A minibinder against a GIY-YIG nuclease family protein

The surface this binder covers is a mix of strands, loops and short stretches of helix, with nonpolar side chains lying among charged ones. It belongs to a GIY-YIG nuclease family protein from Bacillaceae, and the 86-residue binder meets it mainly through its first and third helices.

Target sequence: MELNNYLSLFDDYIVAPGFNRSDISKWFSMNKHKDNNRGVYAILNYKLEILYIGSSIDLRNRVPHHLYQDKLTGYFQDVLLVGIKYVAEGDVTGLERDYIRKLKPKLNKYRYNFRS

Starting binder: SKREEYKKDIFKVIKLYFKLYEAIKEGDEEKAEELMSAILKIRFRRIKKSDLSEEDKEYMKKQAKRQVKAFYIKAKKVVEKERKKQ

Structure prediction before any mutation:
Amino acid sequence: MELNNYLSLFDDYIVAPGFNRSDISKWFSMNKHKDNNRGVYAILNYKLEILYIGSSIDLRNRVPHHLYQDKLTGYFQDVLLVGIKYVAEGDVTGLERDYIRKLKPKLNKYRYNFRS
Amino acid sequence: SKREEYKKDIFKVIKLYFKLYEAIKEGDEEKAEELMSAILKIRFRRIKKSDLSEEDKEYMKKQAKRQVKAFYIKAKKVVEKERKKQ
């Protein structure tokens, strides 16, 4: 039910199983999308539930750091996908807030644990 | 446009991963194998269409195969864990 309602909000998706930190970073390097390092990201589990939403002006470093931090591994054991909305210009934080309001991710109430 | 075609293929792959998770939950191994093959077919087509070097295309194909198998293994563990909660 939830699948079609939010998939169009993201421009790209990373399939996470089988990837390590450097695989995620290389994925960004191989992605030819113009201005592909800036935007909003969403972490989804195997049920396609949205666990966490964040934003960064440096996605290549932020996404793998976030997924593979030792203190966060318990939250992300069942991760399937990372959805990405690219924001080449403008307010990344404002769009992040809009997406959090729309999608109500399960873990953002614990966002202090995701600070790096 | 080229970007819209890319997004349609990504959405197809995501939908197939969801169906694969459901097949694993039901224990339908024949369907799971069919869905894993369908996922790889789309992912290989996207890699073939890319402007990556041949070396990088081979890397991406190997990773796509690894990822589908990793998904299968992890999804079975998730299903087992959820079954024990009941």

Nothing here is measured: the structures are predicted, and each outcome comes from comparing how well the modelled interfaces rate. Every mutant is made from, and compared with, the best binder so far, called the working design. Mutations are always in the binder.

1. Problem: Binder F11 rests on target L7, S8 and Y13, and binder E82 forms a salt bridge with target K47. What does F11Y+E82V do? Solution: Computed binding holds steady. Y11 keeps the packing and adds a hydrogen bond to the backbone of target F10, while V82 makes no lasting contact. The gain and loss may cancel, or both may be minor.

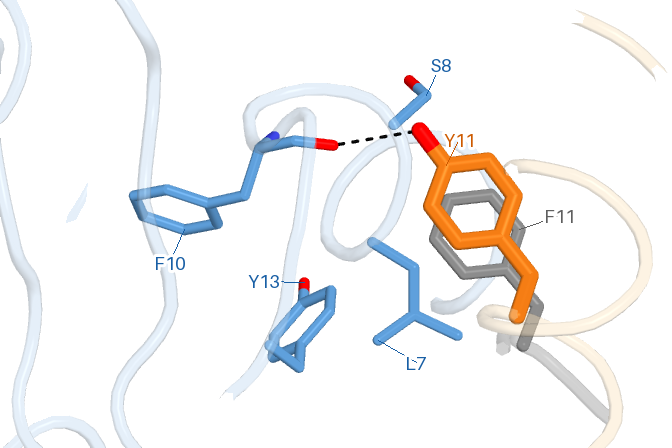
F11Y beside target L7, S8, F10 and Y13, with the old side chain gray, the new one orange and target residues blue. In every panel, a dashed line is a polar contact in that particular model; the text follows the consensus of the predictions, so the two can differ.

2. Problem: Binder I14 sits among target L7, Y13, L48 and L81, and binder Y17 lies on target V15 and L80. How does I14L+Y17R fare? Solution: It is predicted to bind more weakly. L14 loses target L48, and R17 loses target L80. This nonpolar patch probably suits a branched isoleucine and an uncharged ring better, though either mutation could be responsible.

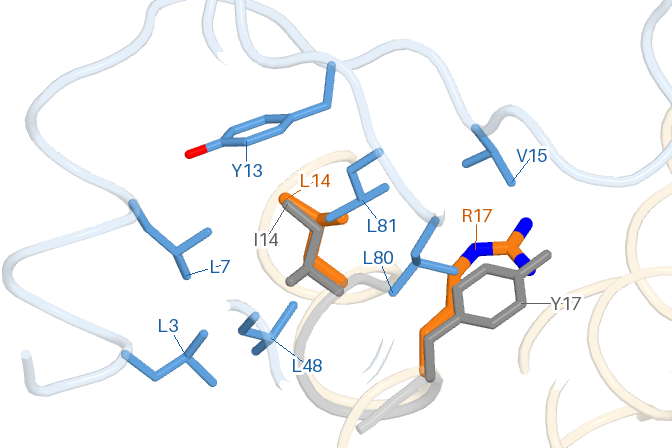
I14L+Y17R with target L7, Y13, V15, L48, L80 and L81.

3. Problem: Binder R3 touches target H33 and hydrogen-bonds to the backbone of target D11, while binder Y6 packs and hydrogen-bonds with target D12. What follows from R3E+Y6D? Solution: The pair is predicted to be tolerated. Neither new acid holds on to the target, but binder R46 picks up a salt bridge with target D12, which may compensate.

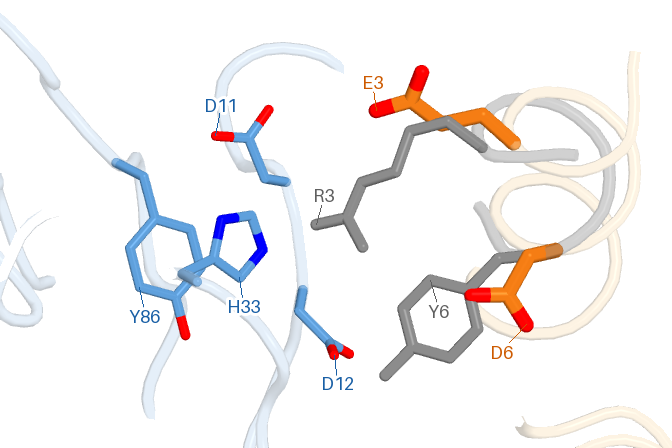
R3E+Y6D near target D11, D12 and H33.

4. Problem: Binder K7 makes a salt bridge with target D11, and binder K15 a hydrogen bond with target N4. Where does K7Q+K15R rank? Solution: It ranks level with the working design. R15 preserves the hydrogen bond, while Q7 only grazes target F10 and D11. The lost salt bridge seems to be worth little, as is common when water competes for the charges.

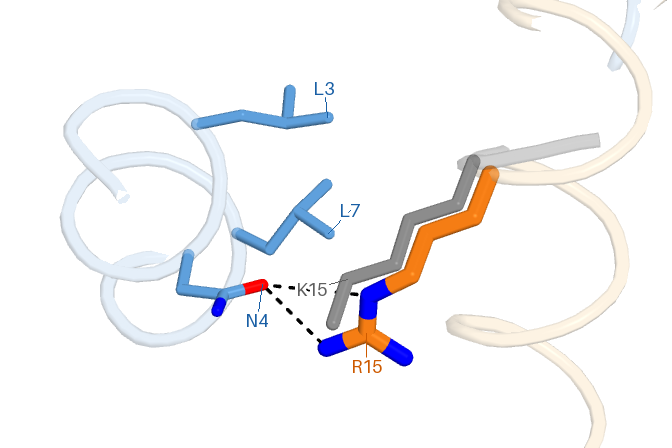
K15R beside target L3, N4 and L7.

5. Problem: Binder R3 and K7 both reach target D11, and R3 also touches target H33. What happens with R3H+K7M? Solution: Computed binding goes up, and this mutant becomes the working design. H3 hydrogen-bonds to target K32, and M7 packs against target D11 and Y13. Methionine's flexible, nonpolar chain plausibly covers the tyrosine better than lysine does, but the credit belongs to the pair.

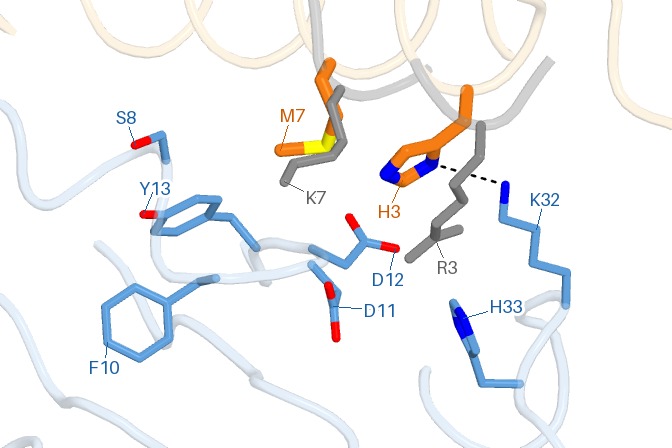
R3H+K7M with target D11, Y13, K32 and H33.

6. Problem: Binder Y21 leans on target Y46, and binder Q63 touches target F19 and hydrogen-bonds to target D23. What is the effect of Y21F+Q63N? Solution: The mutations are predicted to be harmless. F21 still meets target Y46, and the shorter N63 keeps F19 but loses D23. Neither the tyrosine hydroxyl nor that hydrogen bond appears essential.

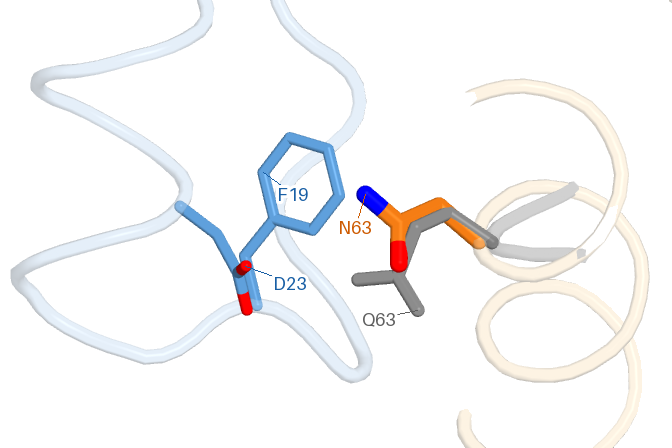
Q63N beside target F19 and D23.

7. Problem: Binder Y21 and F71 both contact target Y46, with F71 also covering target P17 and L80. How does Y21H+F71L compare? Solution: The ranking barely moves. H21 just brushes target Y46, and L71 retains P17 and Y46 but not L80. Position 71 apparently does not require an aromatic ring.

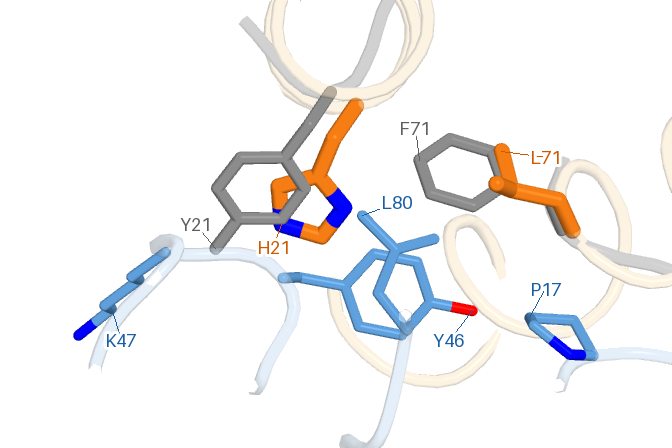
Y21H+F71L with target P17, Y46, K47 and L80.

8. Problem: Binder R66 bonds to the backbone of target G18 and pairs with target D23, while binder A70 skims target P17 and G18. What comes of R66H+A70W? Solution: This mutant ranks lower. H66 keeps the backbone hydrogen bond without the salt bridge, W70 presses on target P17 and G18, and binder Q63 loses target D23. Tryptophan may be too bulky beside this loop, although it is not tested alone.

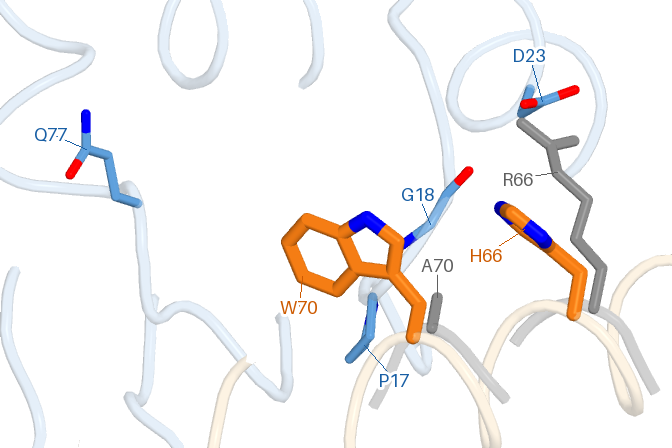
R66H+A70W near target P17, G18 and D23.

9. Problem: Binder L52, in a loop, touches target M30, and binder F71 covers target P17, Y46 and L80. What does L52Y+F71V change? Solution: It is predicted to bind far more tightly and takes over as the working design. Y52 keeps the packing and adds a hydrogen bond to the backbone of target M30. V71 retains all three neighbours, and its own backbone now hydrogen-bonds to target Y46. The compact valine may let that tyrosine approach the helix, though the two mutations' shares are unknown.

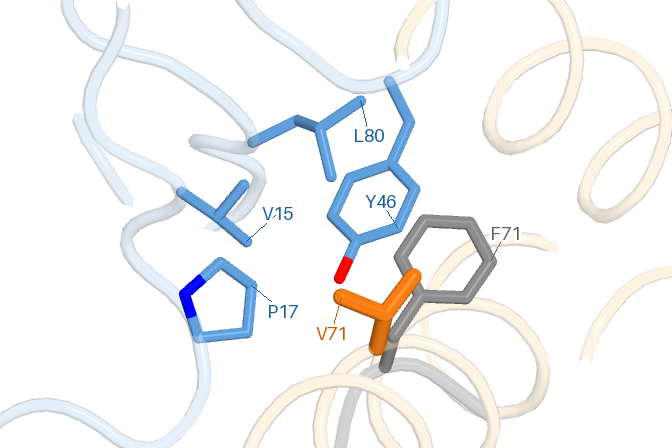
F71V with target V15, P17, Y46 and L80.

10. Problem: Binder I14 contacts target L7, Y13, L48 and L81, and binder Y52 packs and hydrogen-bonds with target M30. How does I14A+Y52W turn out? Solution: Computed binding goes down, and the binder shifts on the target. A14 reaches only target L48, while W52 stays on M30 without the hydrogen bond. An underfilled nonpolar patch and a missing hydroxyl could both contribute.

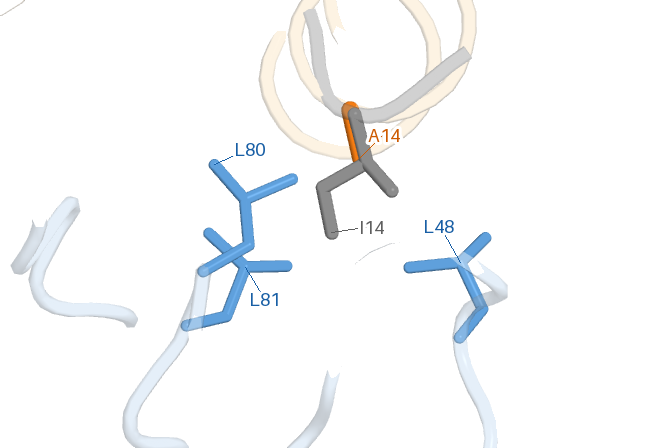
I14A near target L48, L80 and L81, with the old binder laid onto the new pose.

11. Problem: With binder I14 again in that nonpolar patch and binder Y52 on target M30, what does I14K+Y52I do? Solution: The pair is predicted to be severely damaging. K14 holds target L48 and L81 but loses L7 and Y13. I52 still touches target M30, but the hydrogen bonds from binder positions 52 and 71 both vanish. Placing a charge among leucines is probably a major cost.

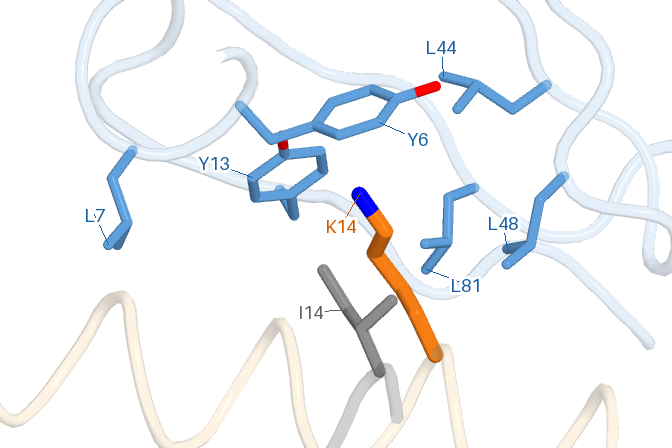
I14K among target L7, Y13, L48 and L81.

12. Problem: Binder K15 now only grazes target N4, and binder Y21 rests on target Y46 and K47. Where does K15R+Y21N land? Solution: It ranks lower than the working design. R15 remains marginal, N21 loses target K47, and binder V71 loses its hydrogen bond to target Y46. Since K15R is tolerated in mutant 4, suspicion falls on removing the ring at 21, which phenylalanine and histidine both retain.

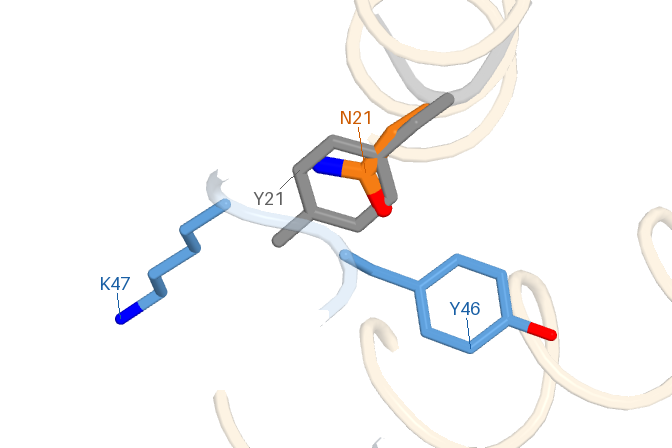
Y21N beside target Y46 and K47.

13. Problem: Binder F18 lies against target K47 and L48, and binder K81 has only a glancing contact with target Q77. What about F18Y+K81A? Solution: Computed binding is essentially unchanged. Y18 keeps both neighbours, and A81 has no steady partner. There seems to be room for a hydroxyl at 18 and little to lose at 81.

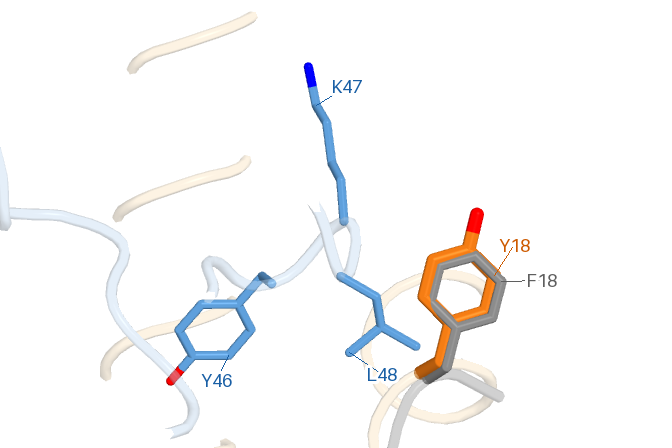
F18Y with target Y46, K47 and L48.

14. Problem: Binder V71 touches target P17, Y46 and L80, while binder K74 lies along target Y46 and bonds to the backbone of target Q77. What results from V71F+K74S? Solution: The mutant is predicted to bind more weakly. F71 keeps the packing but gives up the backbone hydrogen bond to target Y46, and S74 falls out of contact. This fits a preference for valine at 71, though losing the long lysine may matter as much.

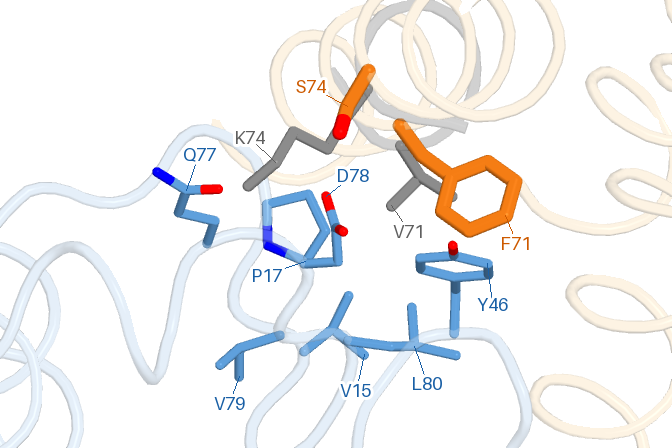
V71F+K74S with target P17, Y46, Q77 and L80.

15. Problem: Binder Y17 covers target V15 and L80, and binder R66 bonds with target G18 and D23. How does Y17W+R66N do? Solution: It ranks about the same. W17 covers the same two residues, while N66 makes no lasting contact. Position 17 seems to accept a larger ring, and the arginine looks dispensable unless the tryptophan offsets its loss.

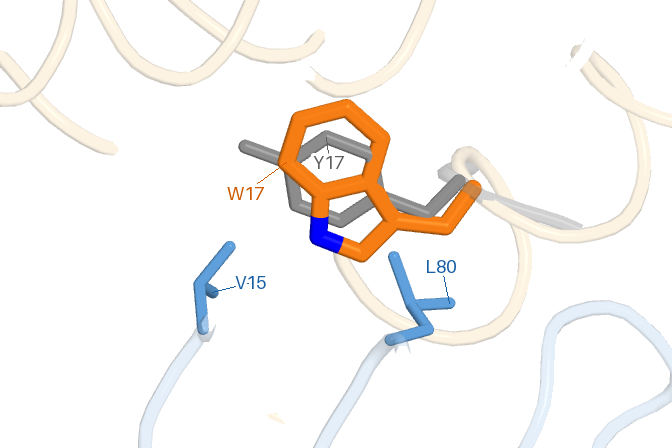
Y17W beside target V15 and L80.

16. Problem: Binder I10 packs against target Y13, and binder K15 is just within reach of target N4. What is the effect of I10Y+K15G? Solution: The change is predicted to be harmful. Y10 touches target D12 and Y13, binder M7 loses Y13, and G15 only brushes target L3. The new ring may crowd out the methionine, or glycine may loosen the first helix.

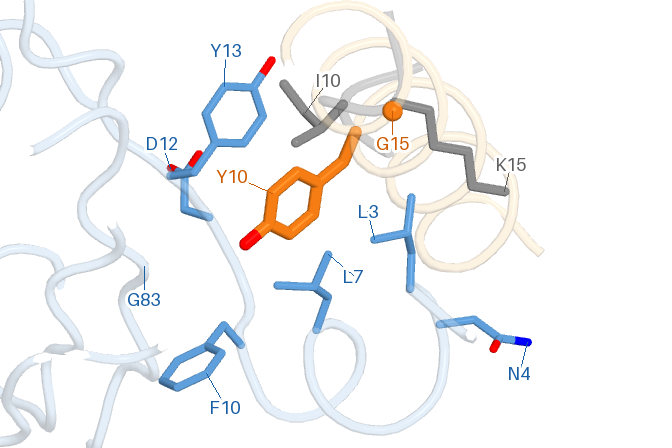
I10Y+K15G near target L3, N4, D12 and Y13.

17. Problem: Binder Q67 hydrogen-bonds to the backbone of target V15 and P17 and touches V15 and F19, while binder V78 contacts target D78. What happens with Q67L+V78K? Solution: Computed binding goes down sharply, and the binder moves. L67 packs on target G18 and F19, K78 gains a salt bridge with target D78, and binder I14 slips off target L7 and Y13. Leucine's side chain cannot hydrogen-bond, so the likeliest cause is losing a polar anchor on the target backbone.

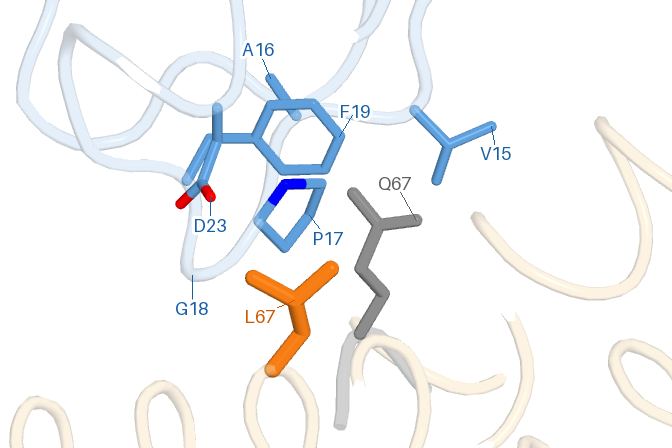
Q67L with target V15, P17, G18 and F19.

18. Problem: Binder R66 bonds with target G18 and D23, and binder V71 sits against target P17, Y46 and L80. How does R66N+V71Q compare? Solution: It ranks lower. N66 again loses contact, and Q71 keeps its three neighbours but not the backbone hydrogen bond. R66N is tolerated in mutant 15, which points toward the longer, polar glutamine fitting this largely nonpolar spot poorly.

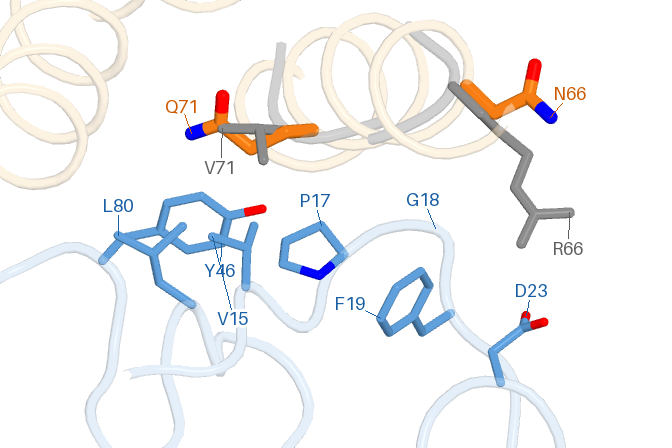
R66N+V71Q with target P17, G18, D23, Y46 and L80.

The best design overall is mutant 9, which carries R3H+K7M+L52Y+F71V. It ranks far higher than the starting binder, and its interface is predicted with confidence.

Final binder: SKHEEYMKDIFKVIKLYFKLYEAIKEGDEEKAEELMSAILKIRFRRIKKSDYSEEDKEYMKKQAKRQVKAVYIKAKKVVEKERKKQ

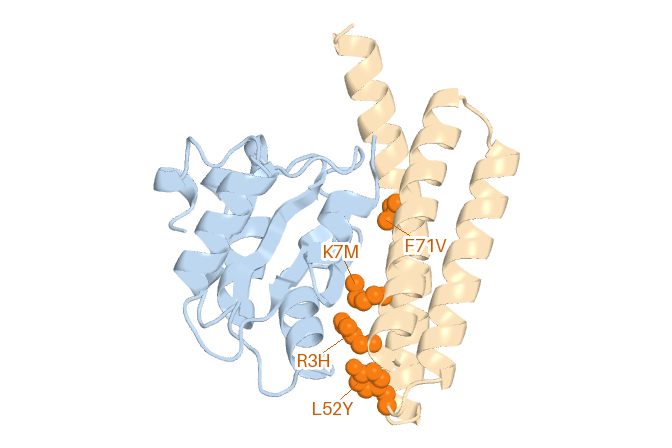
The final complex, with the target pale blue, the binder pale orange and side chains that differ from the start as orange spheres.

What does this target want? Because the mutations come in pairs, single-position preferences are inferences. On the binder's first helix, the predictions favor a nonpolar face: isoleucine at 14 against target L7, Y13, L48 and L81, methionine at 7 and isoleucine at 10 over target Y13, and rings at 11, 17, 18 and 21.

Elsewhere on the binder, they favor glutamine at 67 to bond with the backbone of target V15 and P17, valine at 71 and lysine at 74 beside target Y46, and tyrosine at 52 to pack and hydrogen-bond with target M30. The salt bridges from binder positions 7, 66 and 82 appear negotiable.

The predictions argue against shrinking or charging binder position 14, putting a charge at 17, removing the ring at 21, adding bulk at 10 or 70, and placing a long polar side chain at 71. They also warn against giving up the hydrogen bonds at 67, even when a new salt bridge forms elsewhere.